# Nanobody mutations against a Coriobacteriales toxin

The target is a toxin from Coriobacteriales, possibly one domain of it: MVKVHDRVTKRHPELSVAGIRRAWDNRVAMALRETSEQDFYIAIGFDDRGRELEMVSVVEDDGTILIFHAMTPPSKKTLFELGIRGGSR

The starting nanobody, numbered sequentially along its chain: QVQLVESGGGLVQPGGSLRLSCVASGFTSNSYKTNWFRQAPGKEREFVAGVNSQTGKTYYADSVKGRFTVSRDDAKNTVYLQMNSLKPEDTGVYYCKRLDILRIFTLWGQGTQVTVSS

The predicted pose of the binder on its target:
């Protein structure tokens, strides 16, 4: 049901598939980013080393959740989008 | 147990008004997207209007813009569809569909009949 795209750990070798899946399964914040083509799910969670991850996923036609972006720490844009850092900047 | 229940449908003359309610229960989060759809006999279910609770943005099909309004009362876990200037072509079963954004699942209500006829 939940998959991590291969490019994520290639671009961020400090992250593991298992850690990303744990952060996703235990998400603490999430927002829907609506576009004209498809919706993306923006999430914050913590991996098993305590690192705060931002993650972006899409739901594929078969219901699979594909995480195609993850990084630590979350960007200021993501924290603002999720309402975590307050919005004046 | 999560559920959605629509209400407020009925028989109304052209030009009349109805307000539909979509009451959600059992959801643990107010982060949602609720859309209204309708289905006339022999036709496909079509989008009517919706709201994203995180942004406050509302969305309308072209056929209902200026006549229908979506609103929310999160204290009552209810999303409303105010339908004004009703036309015979608005006749159908109206459904609400709610996406729980945090848990990424959707649920449909049972539907409520709206009939616009003289």
């Amino acid at each position: 049901m939940v998959k991590v795209h291969d490019r994520v750990t290639k671009r961020h070798p400090e992250l593991s598939v298992a850690g990303i899946r744990r952060a996703w399964d235990n998400r603490v914040a999430m927002a829907l980013r609506e576009t004209s083509e498809q919706d993306f799910y923006i999430a914050i969670g913590f991996d098993d080393r305590g690192r705060e991850l931002e993650m972006v996923s899409v739901v594929e036609d078969d219901g699979t959740i594909l995480i195609f972006h993850a990084m630590t720490p979350p960007s200021k844009k993501t924290l603002f989008e999720l309402g975590i850092r307050g919005g004046s900047r | 147990q999560v559920q959605l229940v629509e209400s407020g449908g009925g028989l109304v003359q052209p030009g009349g008004s109805l307000r539909l309610s979509c009451v959600a229960s059992g959801f643990t989060s107010n982060s949602y997207k609720t859309n209204w759809f309708r289905q006339a006999p022999g036709k496909e279910r079509e989008f009517v209007a919706g709201v994203n609770s995180q942004t406050g943005k509302t969305y309308y099909a072209d056929s209902v813009k200026g006549r229908f309004t979506v609103s929310r009362d999160d204290a009552k876990n209810t999303v409303y569809l105010q339908m004004n200037s009703l036309k015979p072509e608005d006749t159908g079963v109206y459904y609400c569909k709610r996406l729980d954004i945090l848990r990424i699942f959707t649920l449909w209500g049972q539907g409520t009949q709206v009939t616009v006829s003289s």

All structures and outcomes here are computed predictions, with nothing measured in a lab.

## I101L

In which direction does I101L, in CDR3, move predicted binding? Downward, so the starting sequence remains the working design. Leucine is as large as isoleucine but branches farther from the backbone, which suggests that shape matters here. Neither version is placed reliably on the target, so contacts cannot confirm this.

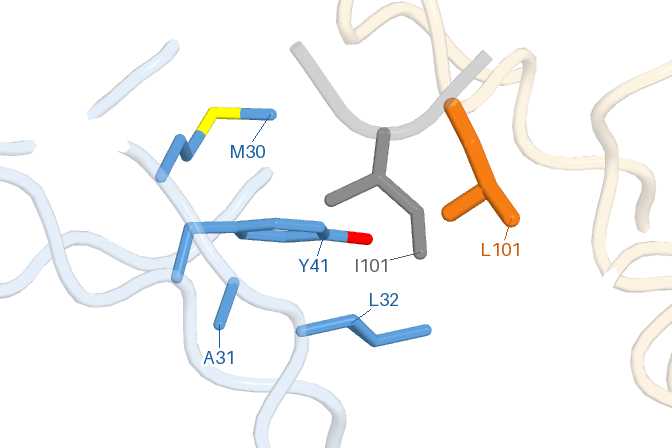
I101L near target Met30, Leu32 and Tyr41, with the old side chain gray, the new one orange and target residues blue. Dashes in these pictures mark polar contacts in a single prediction; the text counts only contacts that most of the models share.

## I101E

What happens to binding with I101E? It is predicted to go down, and Ile101 stays. The mutation puts a negative charge where CDR3 has a hydrocarbon side chain. The position may prefer to be nonpolar, though the docking is uncertain both before and after.

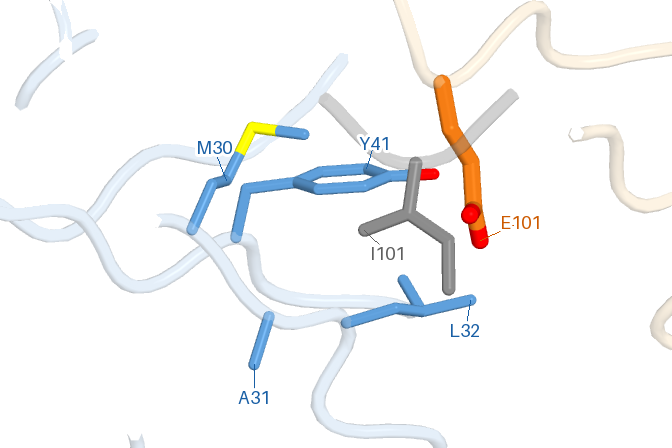
I101E beside target Met30, Ala31, Leu32 and Tyr41.

## L99A

Does L99A make this nanobody a better binder? No, it is predicted to make a worse one, and Leu99 is kept. Alanine removes most of a hydrophobic CDR3 side chain. Lost packing is plausible, but neither design has a dependable complex to show it.

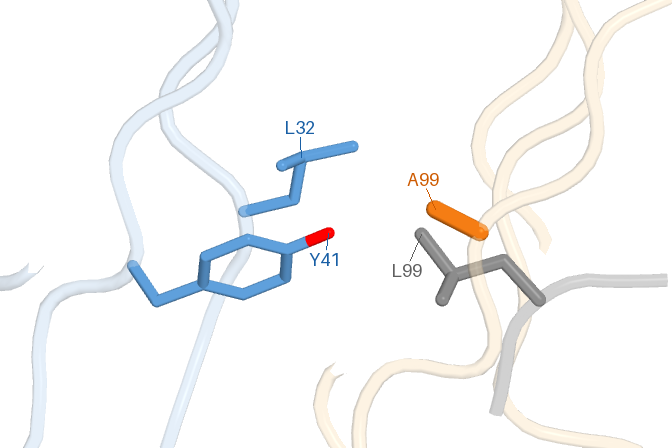
L99A with target Leu32 and Tyr41.

## Q54I

What is the net effect of Q54I on the working design? A net loss in predicted binding, so Gln54 remains. A polar amide in CDR2 becomes a branched hydrocarbon. With both binding orientations unresolved, no contact explains the loss.

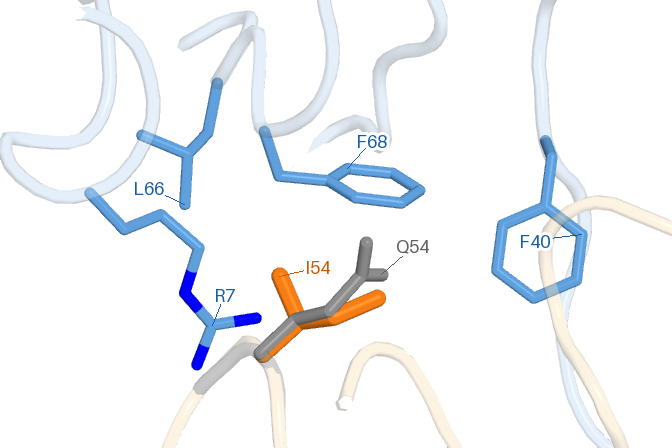
Q54I in superimposed binders, with target Arg7, Phe40, Leu66 and Phe68.

## I101V

How does I101V fare against the working design? It fares worse in the prediction and is dropped. Valine keeps isoleucine's branching near the backbone but is a carbon shorter, so reach may matter as well as shape. The placement is again too uncertain to read contacts from.

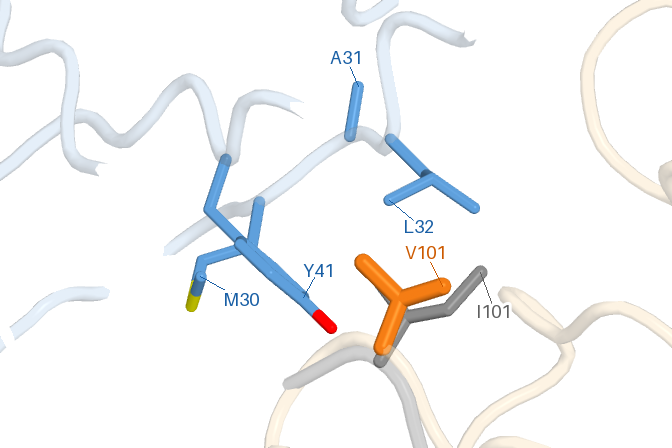
I101V alongside target Met30, Ala31, Leu32 and Tyr41.

## N52S

Is N52S predicted to improve on the working design? Yes, and it is carried forward. With Asn52 the nanobody has no settled position on the target; with Ser52 it has one, and this CDR2 residue hydrogen-bonds to target Glu34 in a loop. A small hydroxyl side chain may fit beside that carboxylate more easily than the longer amide.

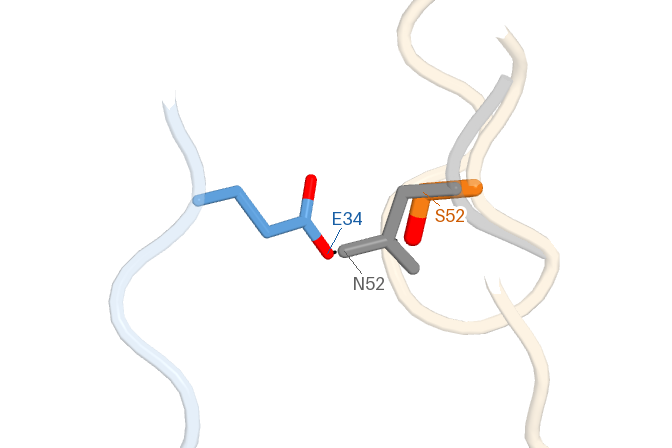
N52S in superimposed binders, with target Glu34.

## N35H and Y59N

Which way does binding move with N35H and Y59N together? Predicted binding deteriorates sharply, and neither is kept. In the working design, Asn35 in CDR1 only grazes target Glu37 and Asp39, while Tyr59 in CDR2 hydrogen-bonds to target Glu34 and rests against Thr35 and Ser36. The variant no longer docks convincingly. Losing the tyrosine is a plausible cause, but this step cannot separate the mutations.

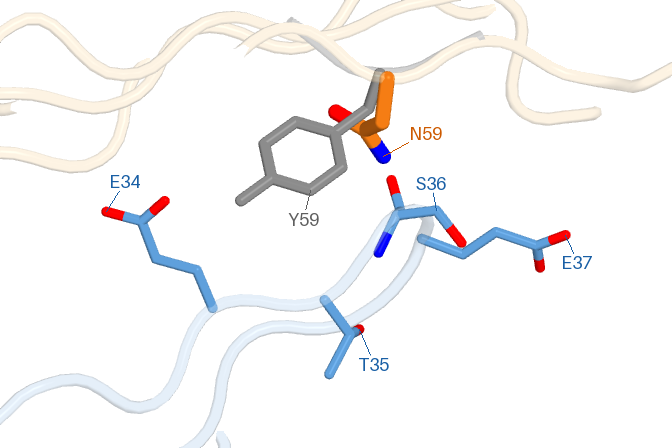
Y59N in superimposed binders, with target Glu34, Thr35, Ser36 and Glu37.

## Q54K

What happens to binding with Q54K? It is expected to stay put, and the working design keeps Gln54. The glutamine lightly brushes target Leu32 and Glu34, and lysine brushes only Glu34. A positive charge near an acid can help, but no salt bridge appears, perhaps because this position lies at the rim of the interface.

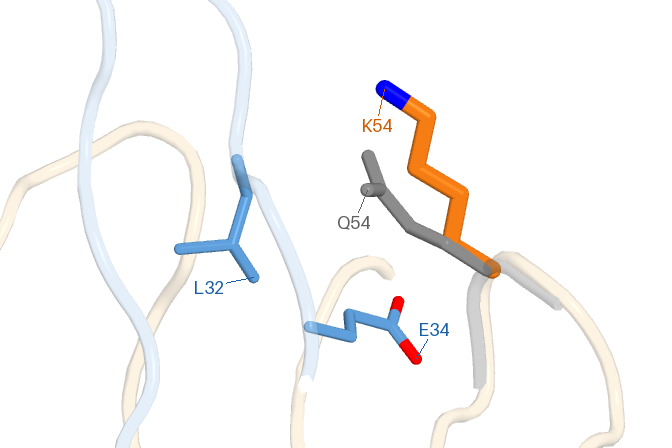
Q54K near target Leu32 and Glu34.

## L102P

Does L102P make a better binder? Yes, according to the prediction, and Pro102 joins the working design. Neither leucine nor proline makes lasting contact with the target from this CDR3 position, so contacts do not explain the gain. Proline restricts backbone rotation and may hold the loop in a shape that presents its neighbors Ile101 and Ile104 well.

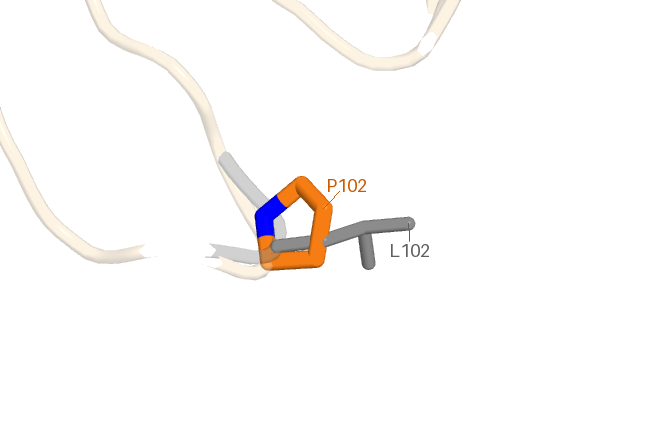
L102P, with no target residue close enough to draw.

## I104P

What is the net effect of adding I104P? A large net loss in predicted binding, so Ile104 stays. This CDR3 isoleucine packs against target Met30, Tyr41 and Ile65, a hydrophobic patch on the strands. Proline keeps those partners and also reaches target Trp24.

Elsewhere, binder Lys33 gains packing with target Leu32, binder Asn35 a hydrogen bond to target Asp39, and binder Arg103 a backbone hydrogen bond to target Tyr41. However, binder Lys97 loses its salt bridge with target Asp61, and binder Thr55 and Leu99 stop packing against target Glu34 and Tyr41, respectively. Proline here may bend CDR3 into a poorer overall fit despite the new contacts.

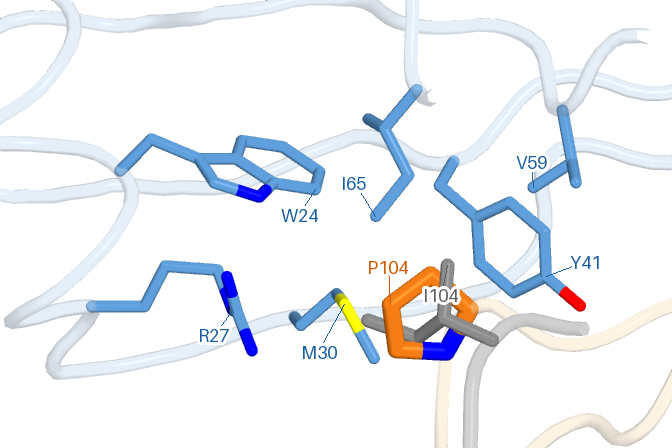
I104P among target Trp24, Met30, Tyr41, Val59 and Ile65.

## P102S

How does P102S fare against the working design? Far worse in the prediction, and Pro102 is retained. Serine, like proline, has no consistent target contact here, yet binder Lys33 loses its packing against target Glu34, as does framework Phe47 against target Glu37. These distant changes fit the idea that proline steadies the binder's seating in a way that more flexible serine or leucine cannot.

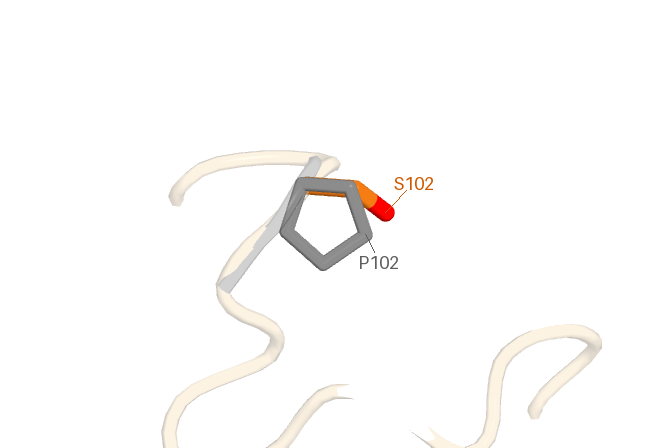
P102S, with no target residue within drawing range.

## I101R

Is I101R predicted to be an improvement? No, it is a large step backward and is discarded. Binder Ile101 lies against target Leu32 and makes a backbone hydrogen bond to target Tyr41; with arginine, no reliable complex emerges. Like the earlier glutamate, a charged side chain probably suits this nonpolar contact poorly, even with target acids nearby.

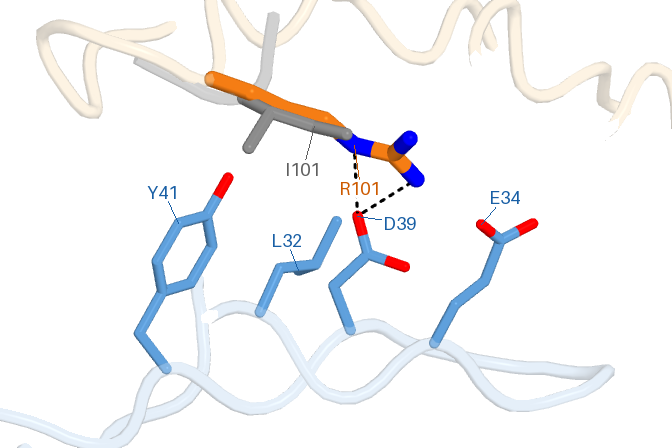
I101R with target Leu32, Glu34, Asp39 and Tyr41.

## K57H

In which direction does K57H, in CDR2, move predicted binding? Downward, so Lys57 stays. Both side chains only skim target Glu34, but the variant also loses the packing of binder Lys33 against that glutamate. Histidine is mostly uncharged at neutral pH and may be less attracted to the acidic loop, though the local contacts explain little.

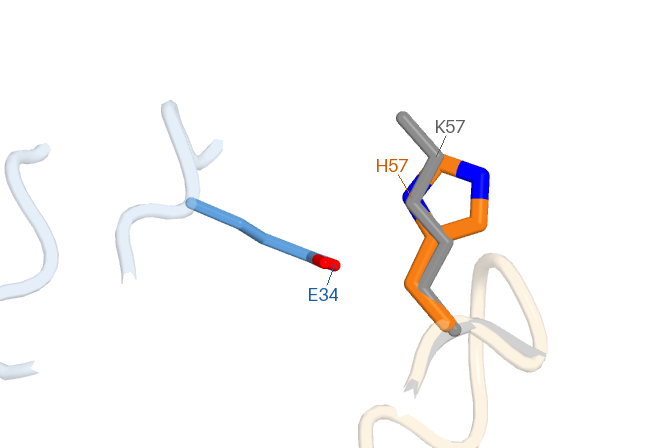
K57H beside target Glu34.

## Y59E and I104R

What happens to binding when Y59E and I104R are combined? It is predicted to fall steeply, and both are dropped. Binder Tyr59 engages target Glu34, Thr35 and Ser36, and binder Ile104 covers target Met30, Tyr41 and Ile65, whereas the variant cannot be placed with confidence. Glutamate may be repelled by the acidic loop, and arginine may be costly to bury in the hydrophobic patch. Either or both could be responsible.

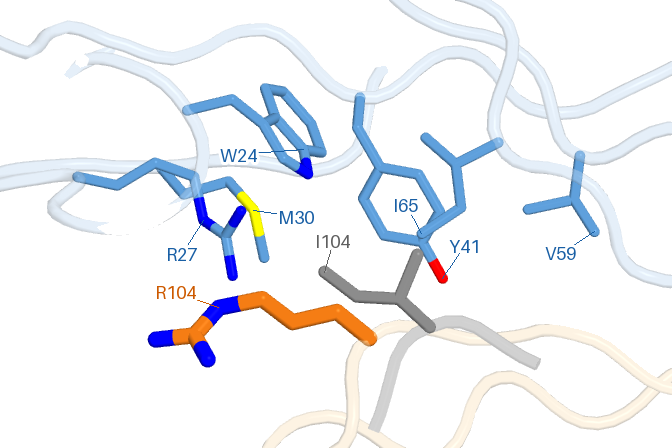
I104R among target Trp24, Arg27, Met30, Tyr41 and Ile65.

## I101G

Does I101G make a better binder? No, the prediction is for a much worse one, and Ile101 remains. Glycine has no side chain to lay against target Leu32, and its flexibility may undermine the backbone hydrogen bond to target Tyr41. The docking becomes uncertain. Taken with the leucine and valine results, this suggests a need for isoleucine's particular size and shape.

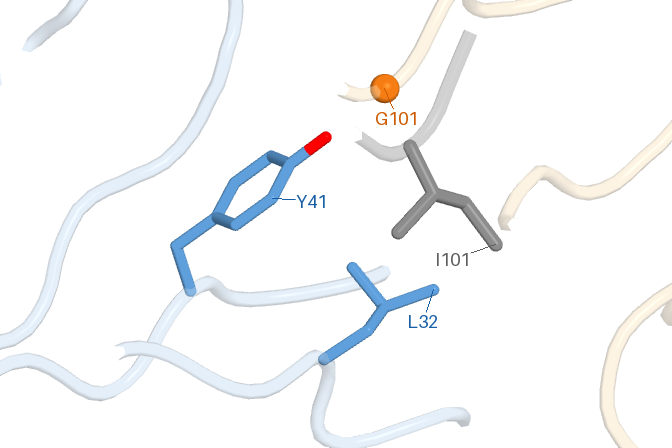
I101G in superimposed binders, with target Leu32 and Tyr41.

## Y59R

What is the net effect of Y59R? A large net loss in predicted binding, so Tyr59 is kept. Arginine hydrogen-bonds to the backbone of target Thr35 but gives up tyrosine's hydrogen bond to target Glu34 and its packing against Thr35 and Ser36. Binder Lys33 gains a salt bridge with target Glu34 while losing its bond to the Thr35 backbone, and binder Phe47 stops packing against target Ser36 and Glu37. Complementary charge apparently cannot replace a flat ring tipped with a hydroxyl.

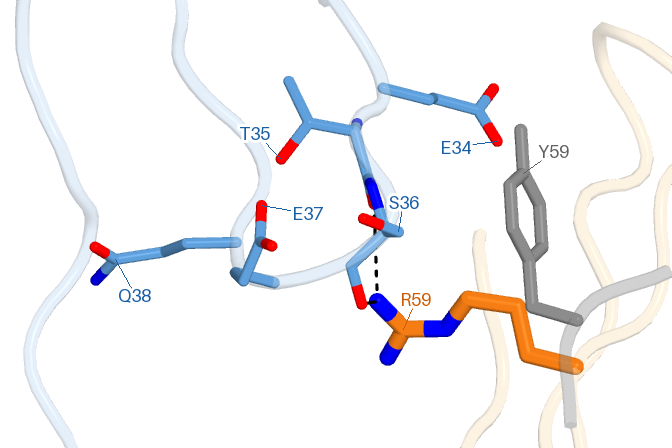
Y59R along target Glu34, Thr35, Ser36, Glu37 and Gln38.

## D100Y and I104Y

How does the variant with D100Y and I104Y fare? Far worse in the prediction, and neither mutation is carried forward. In the working design's CDR3, Asp100 makes a backbone hydrogen bond to target Tyr41, and Ile104 nestles against target Met30, Tyr41 and Ile65. The variant has no trustworthy binding orientation. The bulky rings may crowd this region, but the loss cannot be assigned to either alone.

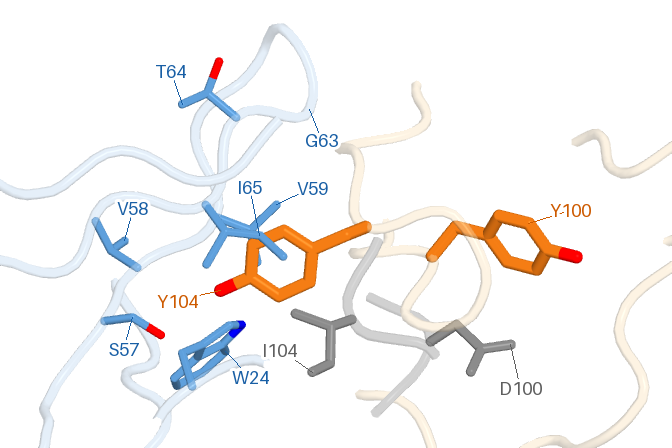
D100Y and I104Y in superimposed binders, with target Trp24, Val59 and Ile65 among the residues drawn.

## K33R and T106L

Are K33R and T106L together predicted to be an improvement? Yes, and both enter the working design. In CDR1, Arg33 retains lysine's packing and salt bridge with target Asp39 and its hydrogen bond to the backbone of target Thr35. It stops packing against target Glu34 but adds a bond to the Ser36 backbone, as arginine's broad, donor-rich tip allows. In CDR3, Leu106 contacts target Val59 as threonine does, with a larger, wholly nonpolar side chain.

Binder Asn35 and Trp108 gain hydrogen bonds to the backbones of target Glu37 and Asp61, respectively, and binder Ile104 reaches target Trp24. Binder Leu99 loses its packing with target Leu32, and binder Asp100 its backbone bond to target Tyr41. Both mutations make chemical sense, but their separate contributions are unknown.

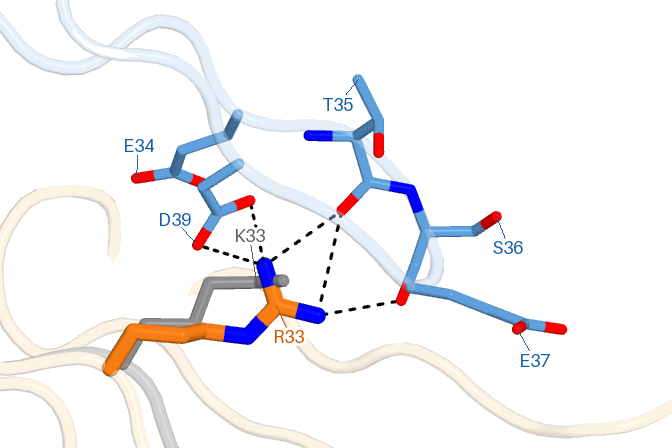
K33R with target Glu34, Thr35, Ser36, Glu37 and Asp39.

## T58I

Which way does T58I move predicted binding? Neither way to any clear degree, so Thr58 stays. Neither threonine nor isoleucine keeps contact with the target from this CDR2 position. That probably explains why it tolerates the change although its neighbor Tyr59 is so sensitive.

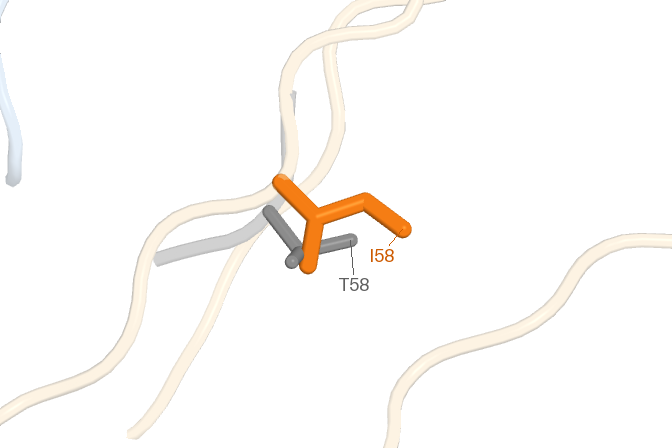
T58I, with no target residue near enough to show.

## The resulting design

The best design overall carries K33R, N52S, L102P and T106L. It is predicted to bind far better than the starting nanobody, and its interface is modelled with confidence.

Its sequence: QVQLVESGGGLVQPGGSLRLSCVASGFTSNSYRTNWFRQAPGKEREFVAGVSSQTGKTYYADSVKGRFTVSRDDAKNTVYLQMNSLKPEDTGVYYCKRLDIPRIFLLWGQGTQVTVSS

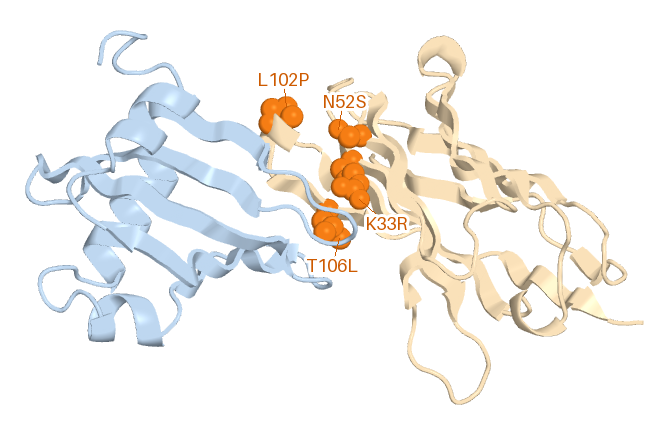
The whole final complex, with the target pale blue, the binder pale orange and the side chains that differ from the start as orange spheres.

## What this target wants from a binder

Along the target's acidic loop, from Glu34 to Asp39, the predictions favor well-placed hydrogen-bond donors. Binder Ser52, Thr55 and Tyr59, all hydroxyl-bearing, bond to target Glu34. Binder Arg33 pairs with target Asp39 and, like binder Asn35, bonds to the loop's backbone, while the rings of binder Tyr59 and Phe47 supply packing. On another target loop, Asp61 is met by binder Lys97 and Trp108.

On the target's hydrophobic surface, the predictions favor branched aliphatic side chains in CDR3. Leu99 meets target Tyr41, Ile101 meets target Leu32 and Tyr41, and Leu106 meets target Val59. Binder Ile104 covers target Trp24, Met30, Tyr41 and Ile65. Proline is favored at binder position 102, probably for loop shape.

The predictions argue against charging, shrinking or reshaping binder Ile101, and against alanine at 99, proline at 104, histidine at 57 and arginine at 59. Isoleucine at 54 is also disfavored, at least in the starting sequence. Extra positive charge is no general remedy for this acidic site: the favored side chains appear to match their partners in shape as well as chemistry.